Biochemist: The target is L-fucose mutarotase, with this sequence: MLKGIHPALSPELLKTLAEMGHGDEIVLADAHFPAHSLHKNVIRADGISIDILLEAITPLFEFDAYVDAPLLMMKAVEGDSLDPNVETRYLNAIESAVGFTPNLTCLERFDFYTRAKQAYAVVVSGEIAKYGNIIIKKGVTPIL

The starting antibody Fv is: VH: EVTLKESGPALVKPTQTLTLTCTFSGFSLSSDKVGLGWIRQPPGKALEWLANIYWTDIKFYNPSLKNRLTISKDTSKNQVVLTMTNMDPVDTATYYCARTKFLSFAVWGQGTMVTVSS VL: DIQMTQSPSSLSASVGDRVTITCLASEDIRARLAWYQQKPGKAPKLLIYAASDLESGVPSRFSGSGSGTDYTLTISSLQPEDFATYYCQQVKNNIYTFGGGTKVEIK

The two are predicted to dock like this:
């Protein structure tokens, strides 16, 4: 446990966040997401919801300012529906942690999976919500 | 107790620059991790958002007015300042400052009326 | 770039009536919608945020609903203090847009 570091951040996750450069992406995956089938660098955060992970992670790095939306989520497939409260929970967690709400857009399922394969890492969470995956794009950390 | 108070000139001539100050107390932008926005309302008309500034100094502007607006903060004075250039009679309105709450504005000042006329 | 069409622009109602006010967004705003009440000469007061969440201290007769592009504010039993103008507000990409307002008057 480190002073100023949220207890949800494992040593492995802290190391990964520190290694990421400008434009690198990390996936926070719900419990349904096929992380081990899609990616070689999987970090387990079992039992921790994504809103808690967002509270923990987002104070530690900048969002990419060179894209329209540094936050990406997945659209529901045809014939299914989204629980709008999932996105609202995530945005509220981010705003509570950093004081504003970054832009967010949604990708079609195939595009989301393609994007996730290219991410720096995938974090598997205890989030049980359907379509609860979110990708975060890291920006430039200011030196002050 | 949280309070916000707008101050500035009641009368401005066309083409002049308007400077409005929001002085707040009972909270800190950085300690409470919140933003402060400006919203105006012409007499008898709807509300129009102008700009927000957050504790991180991130700023957002109404796209239709962005070339006329500058928002800044002075944390030592608990103030947020809005400037609006090239004022026109259509900019006559009550100007409010407000503290942000998740995707909304929960705490508002009383507003200050600004008239733009020759 | 998002337009908010609020309807009706005005309505007349009696104490005890059920009142419904609608906002239509030009594109999906994903429940990023708030409702405000404004009385003459006063600042707006937040009633509902995130489409359906009631602000602290707001009476339970106020409720918000909707999804996608269509959102509704309902006052289940109108009280004398509810005669006011009501505004919806969306935010997408940190750009805020208000509806044109609905004036609720005594019948």
């Amino acid at each position: 446990m480190l002073k100023g570091i949220h207890p949800a951040l494992s040593p492995e996750l802290l190391k990964t966040l520190a290694e990421m450069g400008h434009g690198d992406e990390i996936v926070l995956a719900d419990a349904h997401f096929p992380a081990h089938s899609l990616h070689k660098n999987v970090i387990r955060a079992d039992g921790i919801s994504i809103d808690i992970l967002l509270e923990a992670i987002t104070p530690l790095f900048e969002f990419d300012a060179y894209v329209d939306a540094p936050l990406l989520m997945m659209k529901a497939v045809e014939g299914d529906s989204l629980d709008p409260n999932v996105e609202t929970r995530y945005l509220n967690a981010i705003e509570s942690a950093v004081g504003f709400t970054p832009n967010l857009t949604c990708l079609e399922r195939f595009d989301f999976y393609t994007r996730a394969k290219q991410a720096y890492a995938v974090v598997v969470s205890g989030e049980i919500a359907k379509y609860g995956n979110i990708i975060i794009k890291k920006g430039v950390t200011p030196i002050l | 107790e949280v309070t916000l108070k707008e101050s500035g000139p009641a009368l401005v001539k066309p083409t002049q620059t308007l400077t409005l100050t929001c002085t707040f107390s009972g909270f800190s932008l950085s300690s409470d991790k919140v933003g402060l926005g400006w919203i105006r309302q012409p007499p008898g008309k709807a509300l129009e958002w102008l700009a927000n500034i957050y504790w991180t100094d991130i700023k957002f502007y109404n796209p239709s007015l962005k070339n006329r607006l500058t928002i800044s903060k002075d944390t030592s004075k608990n103030q947020v300042v809005l400037t609006m250039t090239n004022m026109d009679p259509v900019d006559t309105a009550t100007y409010y400052c407000a503290r942000t709450k998740f995707l909304s504005f929960a705490v508002w000042g009383q507003g200050t009326m600004v008239t733009v006329s020759s | 770039d998002i337009q908010m069409t609020q309807s009706p622009s005005s309505l007349s109602a009696s104490v005890g009536d059920r009142v419904t006010i609608t906002c239509l967004a030009s594109e999906d705003i994903r429940a990023r919608l708030a409702w405000y009440q404004q009385k003459p000469g006063k600042a707006p007061k937040l009633l509902i945020y995130a489409a359906s969440d009631l602000e602290s201290g707001v009476p339970s007769r106020f409720s918000g609903s909707g999804s996608g592009t269509d959102y509704t504010l309902t006052i289940s039993s109108l009280q004398p203090e509810d005669f006011a103008t009501y505004y919806c507000q969306q935010v997408k990409n940190n750009i805020y847009t208000f509806g044109g307002g609905t004036k609720v008057e005594i019948k």

Structural biologist: Every structure and every effect on binding we discuss comes from computation, and none has been measured.

Biochemist: Numbering sequentially along each chain, what happens with heavy F102K and light R32Y?

Structural biologist: Predicted affinity falls sharply. In the starting design, our baseline, heavy F102 in CDR-H3 lies against T88, L91, N92 and E95 on a target helix, and its backbone hydrogen-bonds to that glutamate. Light R32 in CDR-L1 forms a salt bridge with target E87. The variant has no reliable pose, so its contacts are unknown. Losing the ring, the salt bridge or both could be responsible.

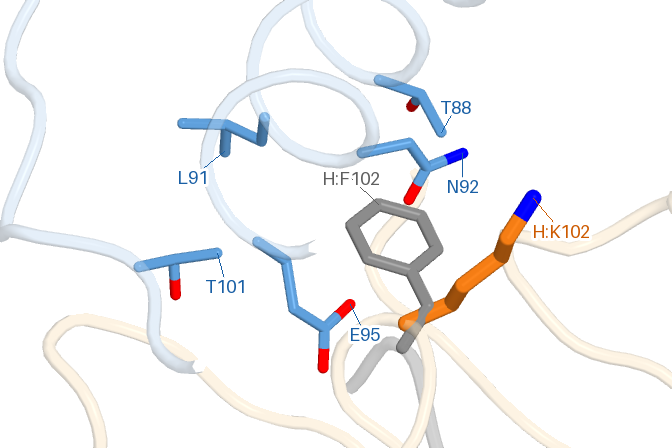
Heavy F102K is shown with the old side chain in gray, the new one in orange, and target T88, L91, N92, E95 and T101 in blue. Throughout, dashed lines are the polar contacts of just the one model drawn; the discussion ignores those that don't recur across predictions.

Biochemist: What about heavy F102R with light N93K?

Structural biologist: That design comes out behind in the prediction. Light N93, in CDR-L3, rests against target N103 in the baseline. Both changes introduce long, positively charged side chains, one replacing a flat ring and the other a small amide. They may fit those surfaces poorly, but the modelled placement is too uncertain to tell.

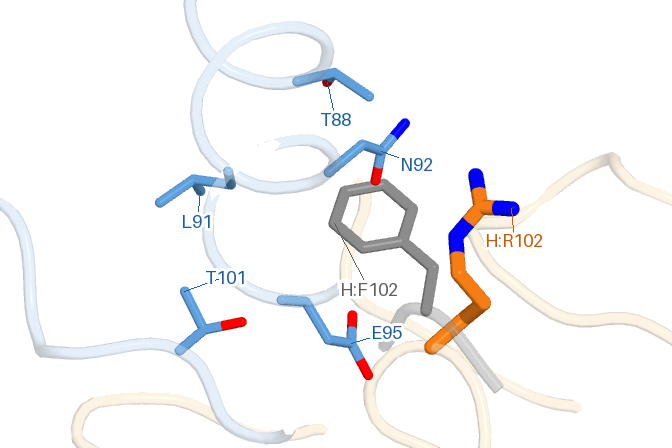
Heavy F102R is shown beside target T88, L91, N92, E95 and T101.

Biochemist: How does heavy T56V/F60Y fare?

Structural biologist: It is predicted to boost binding and becomes the baseline. Both positions are in CDR-H2. Heavy T56 only grazes target F100, whereas valine, with a methyl in place of the hydroxyl, packs against the ring. Heavy F60 has no consistent contact, and the tyrosine just brushes target F100 and T101.

Elsewhere, heavy K33 and light N93 gain hydrogen bonds to the backbone of target A97 and L104, respectively, while heavy Y54 loses its packing with target G99, and heavy L103 with target T101. A more hydrophobic surround for target F100 plausibly helps, though the two changes cannot be judged separately.

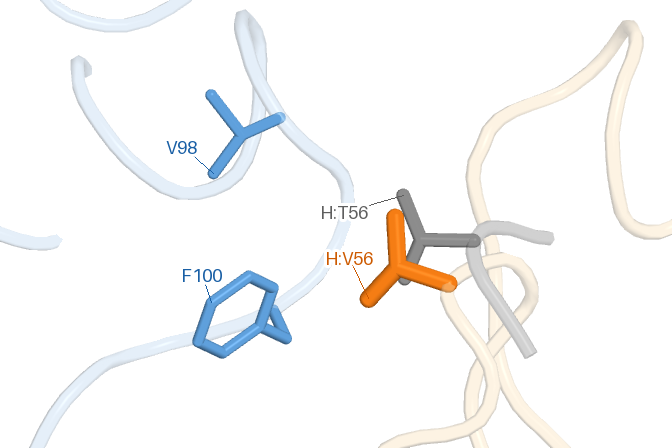
Heavy T56V appears with target V98 and F100.

Biochemist: On that baseline, what do heavy T100I and light R32Y do?

Structural biologist: They are predicted to diminish binding greatly. Heavy T100 in CDR-H3 has no lasting contact with the target, so any effect of isoleucine might come through the loop's shape. Tyrosine at light 32 removes the charge that pairs with target E87. That is a plausible cost, but there is no dependable pose to confirm it.

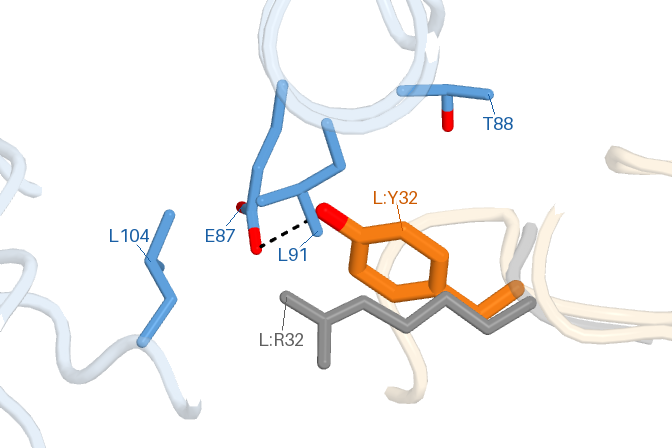
Light R32Y is drawn near target E87, T88, L91 and L104.

Biochemist: And heavy F102Y together with light N93Q?

Structural biologist: The pair comes out far behind in the prediction. Both changes look conservative, yet the antibody can no longer be placed with confidence. Tyrosine adds a hydroxyl to the ring that meets the target helix, where it might lack room or a partner. Glutamine lengthens a residue that touches target N103 and hydrogen-bonds to the backbone of target L104. Either could upset a close fit.

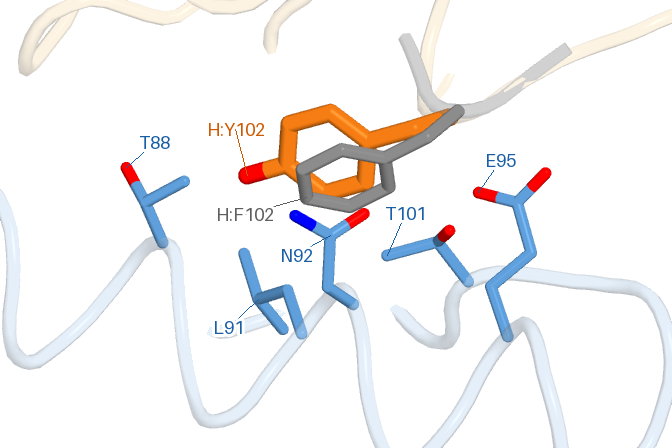
Heavy F102Y is shown with target T88, L91, N92, E95 and T101.

Biochemist: Suppose heavy F102R is paired with light N93W.

Structural biologist: Predicted affinity falls steeply. Arginine puts a charge where phenylalanine covers the helix, and tryptophan is much bulkier than the asparagine beside target N103 and L104. Poorer packing and crowding are reasonable guesses, although the new contacts are unresolved.

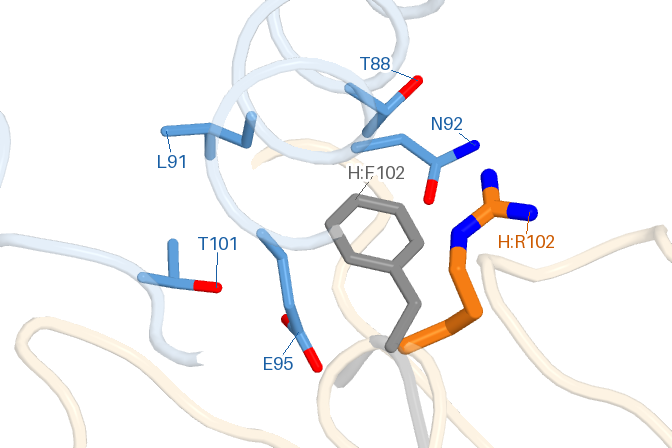
Heavy F102R, laid onto the earlier design's pose, appears with target T88, L91, N92, E95 and T101.

Biochemist: What comes of heavy V34I/F102K?

Structural biologist: This design lands far behind in the prediction, without a trustworthy pose. Heavy V34 in CDR-H1 only skims target G99, and isoleucine adds bulk there. Lysine at heavy 102 offers a flexible chain in place of a broad nonpolar face. Lysine, arginine and tyrosine at that position all appear in losing designs, which suggests the helix suits a plain aromatic ring, but each comes with a second change.

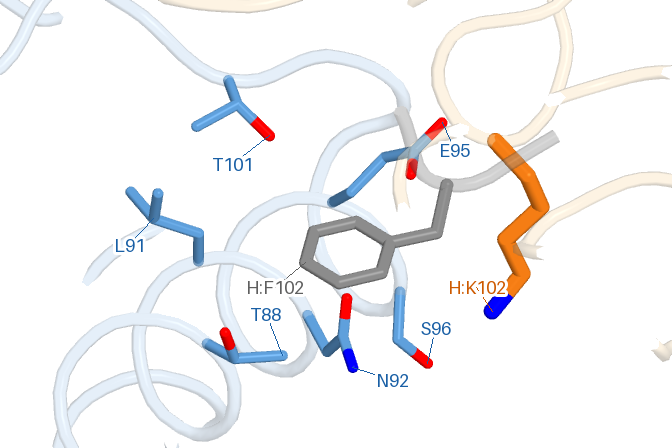
Heavy F102K is drawn alongside target T88, L91, N92, E95, S96 and T101.

Biochemist: What is the effect of light R32S/N94D?

Structural biologist: It is predicted to diminish binding severely. Serine is short and neutral, so it cannot reproduce the salt bridge to target E87. Light N94 in CDR-L3 hydrogen-bonds to target N103 and the backbone of target T101. Aspartate keeps its shape but adds a negative charge and loses the side chain's hydrogen-bond donor. That could break those bonds, though the variant's position is too doubtful to show it.

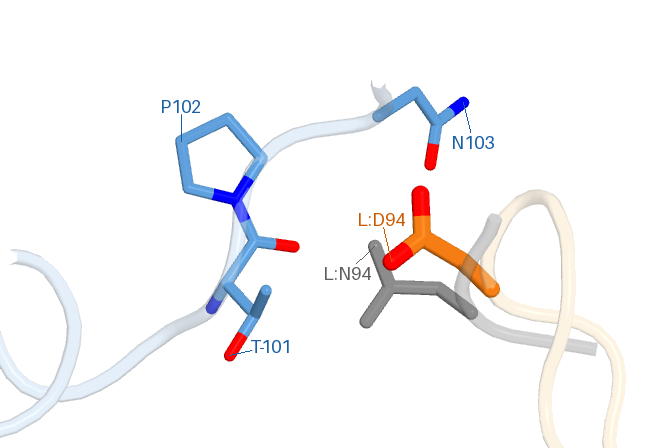
Light N94D, overlaid on the earlier design's pose, is shown with target T101, P102 and N103.

Biochemist: How about heavy W55R with light R30Y?

Structural biologist: Predicted affinity falls a long way. In the baseline, heavy W55 in CDR-H2 covers target V98 and G99 and hydrogen-bonds to the backbone of that valine. Light R30 in CDR-L1 lies against target E87 and forms a salt bridge with it. No convincing pose emerges, but the changes take a large ring from a nonpolar patch and a positive charge from beside an acid, and either may matter.

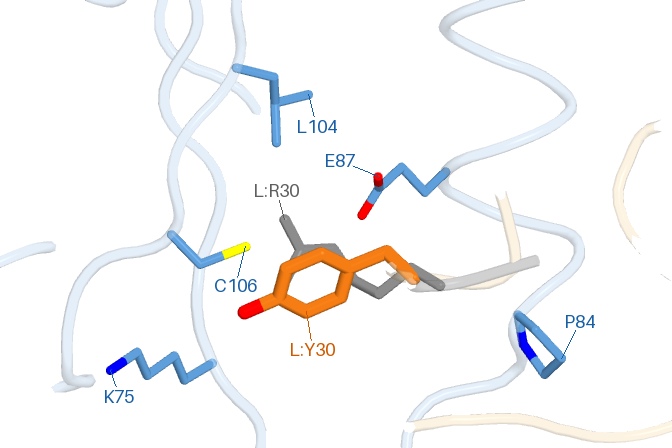
Light R30Y appears among target K75, P84, E87, L104 and C106.

Biochemist: Where do heavy K33F and light R32N leave the design?

Structural biologist: Far behind in the prediction. Heavy K33 in CDR-H1 hydrogen-bonds to the backbone of target A97, which a phenylalanine side chain cannot do. Asparagine at light 32 is polar but has no charge to offer target E87. The geometry of this variant is unsettled, so those losses are inferred from chemistry.

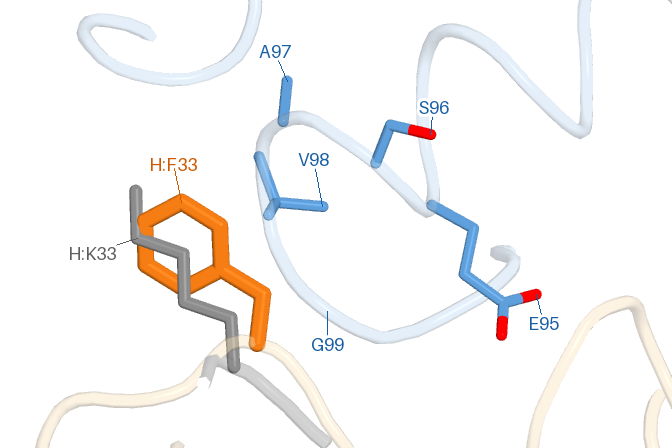
Heavy K33F, placed on the earlier design's pose, is drawn with target E95, S96, A97, V98 and G99.

Biochemist: What happens with light A31L/V91A?

Structural biologist: Predicted affinity rises sharply, and this becomes the baseline. Light A31 in CDR-L1 hardly reaches target P84 and T88, while the longer leucine packs against target P84 and N85 on the helix. Light 91 in CDR-L3 makes no stable target contact as either valine or alanine.

Heavy L103 also regains its contact with target T101, although heavy W55 loses target G99, and light N93 loses target N103 and L104. The leucine's extra nonpolar surface is an appealing explanation, but the alanine could contribute indirectly.

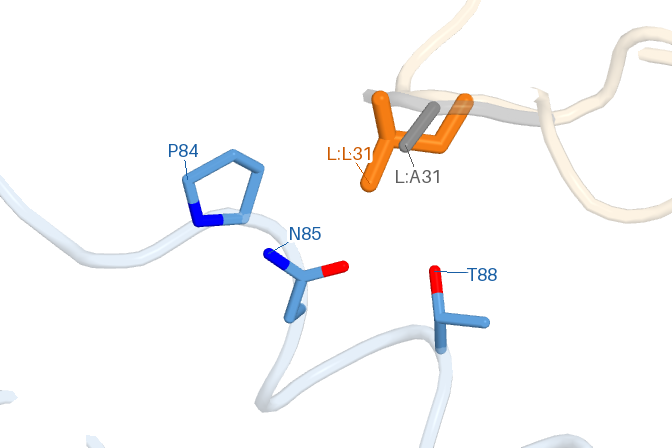
Light A31L is shown next to target P84, N85 and T88.

Biochemist: From there, what about heavy L36V and light R32Y?

Structural biologist: The design comes out behind in the prediction. Heavy 36 in CDR-H1 has no persistent target contact before or after. The tyrosine at light 32 hydrogen-bonds to target E87 and nestles against target E87, T88 and L91, and light L31 gains contact with target T88. The salt bridge from light 32 is gone, however. The added packing may not repay that loss, or the heavy-chain change may carry its own cost.

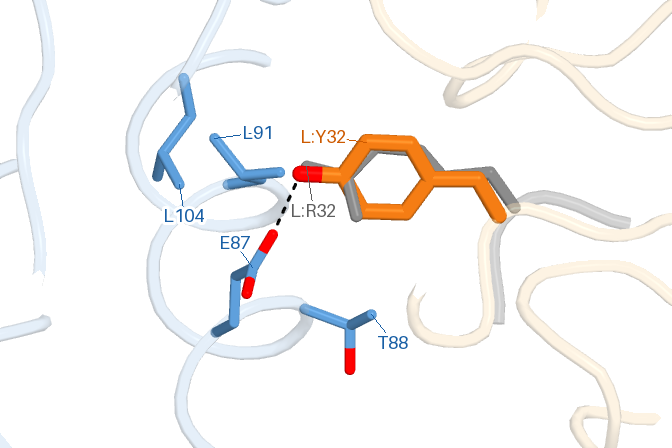
Light R32Y appears with target E87, T88, L91 and L104.

Biochemist: And heavy L103H with light R32K?

Structural biologist: Together they are predicted to boost binding, so both join the baseline. In CDR-H3, heavy L103 simply rests against target T101, whereas histidine hydrogen-bonds to it. Lysine at light 32 keeps the salt bridge to target E87, and light N93 recovers its contact with target N103. A polar partner may suit the threonine, and light 32 seems to need positive charge more than arginine specifically. Neither change can take sole credit.

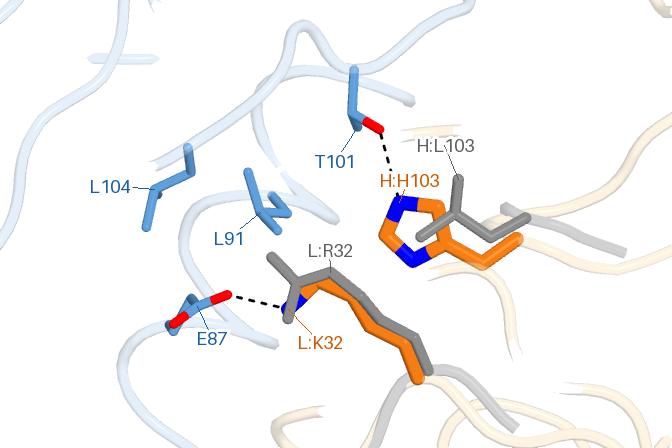
Light R32K and heavy L103H are drawn with target E87, L91, T101 and L104.

Biochemist: How does light L31Y/N94H compare?

Structural biologist: Predicted affinity falls heavily, and the baseline stays. Tyrosine is larger and more rigid than the leucine against target P84 and N85. Histidine can form hydrogen bonds, but its ring may not match the way asparagine meets target N103 and the T101 backbone. Without a credible pose, the cause remains open.

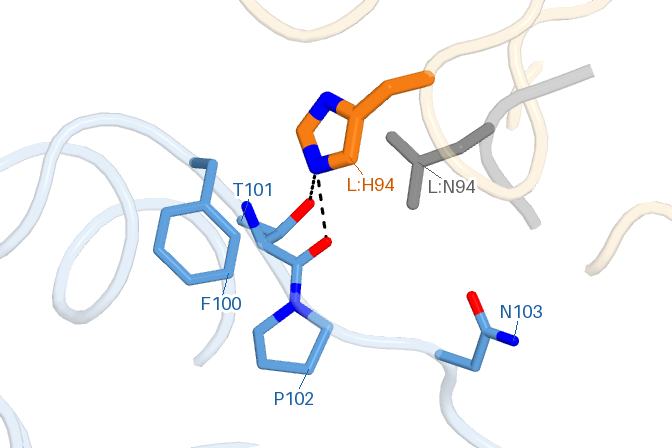
Light N94H is shown beside target F100, T101, P102 and N103.

Biochemist: Which design is best overall?

Structural biologist: The one carrying heavy T56V/F60Y/L103H and light A31L/R32K/V91A. It comes out far ahead of the start in the prediction, with a confidently modelled interface. Its sequence is: VH: EVTLKESGPALVKPTQTLTLTCTFSGFSLSSDKVGLGWIRQPPGKALEWLANIYWVDIKYYNPSLKNRLTISKDTSKNQVVLTMTNMDPVDTATYYCARTKFHSFAVWGQGTMVTVSS VL: DIQMTQSPSSLSASVGDRVTITCLASEDIRLKLAWYQQKPGKAPKLLIYAASDLESGVPSRFSGSGSGTDYTLTISSLQPEDFATYYCQQAKNNIYTFGGGTKVEIK

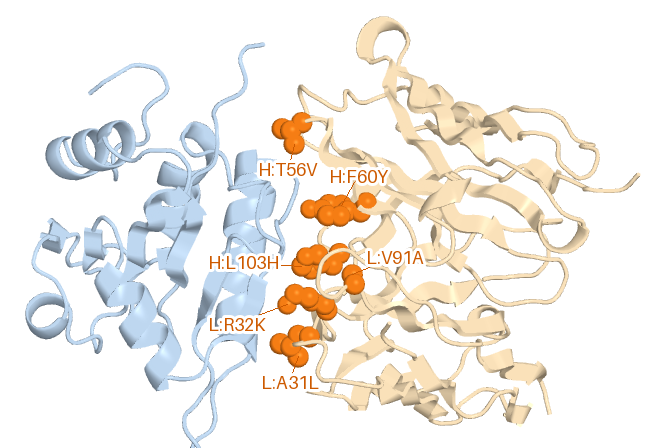
The final complex is shown with the target in pale blue, the binder in pale orange, and side chains that differ from the start as orange spheres.

Biochemist: So what does this target want from a binder?

Structural biologist: Along the target helix, the predictions favor phenylalanine at heavy 102 against target T88, L91, N92 and E95, and leucine at light 31 against target P84 and N85. They also favor positive charges facing target E87: arginine at light 30, and lysine or arginine at light 32.

Along the adjoining target loop, they favor aromatic and aliphatic side chains, with heavy W55 on target V98, and heavy Y54, V56 and I58 around target F100. Hydrogen bonds complete the fit, from heavy K33 to target A97, heavy H103 to target T101, light N94 to target T101 and N103, and light R30 and N93 to target L104.

Because the changes come in pairs, each preference is an inference. With that caution, the predictions argue against a charge or hydroxyl at heavy 102, neutral residues at light 30 or 32, and replacing heavy K33, heavy W55 or the light-chain asparagines at 93 and 94.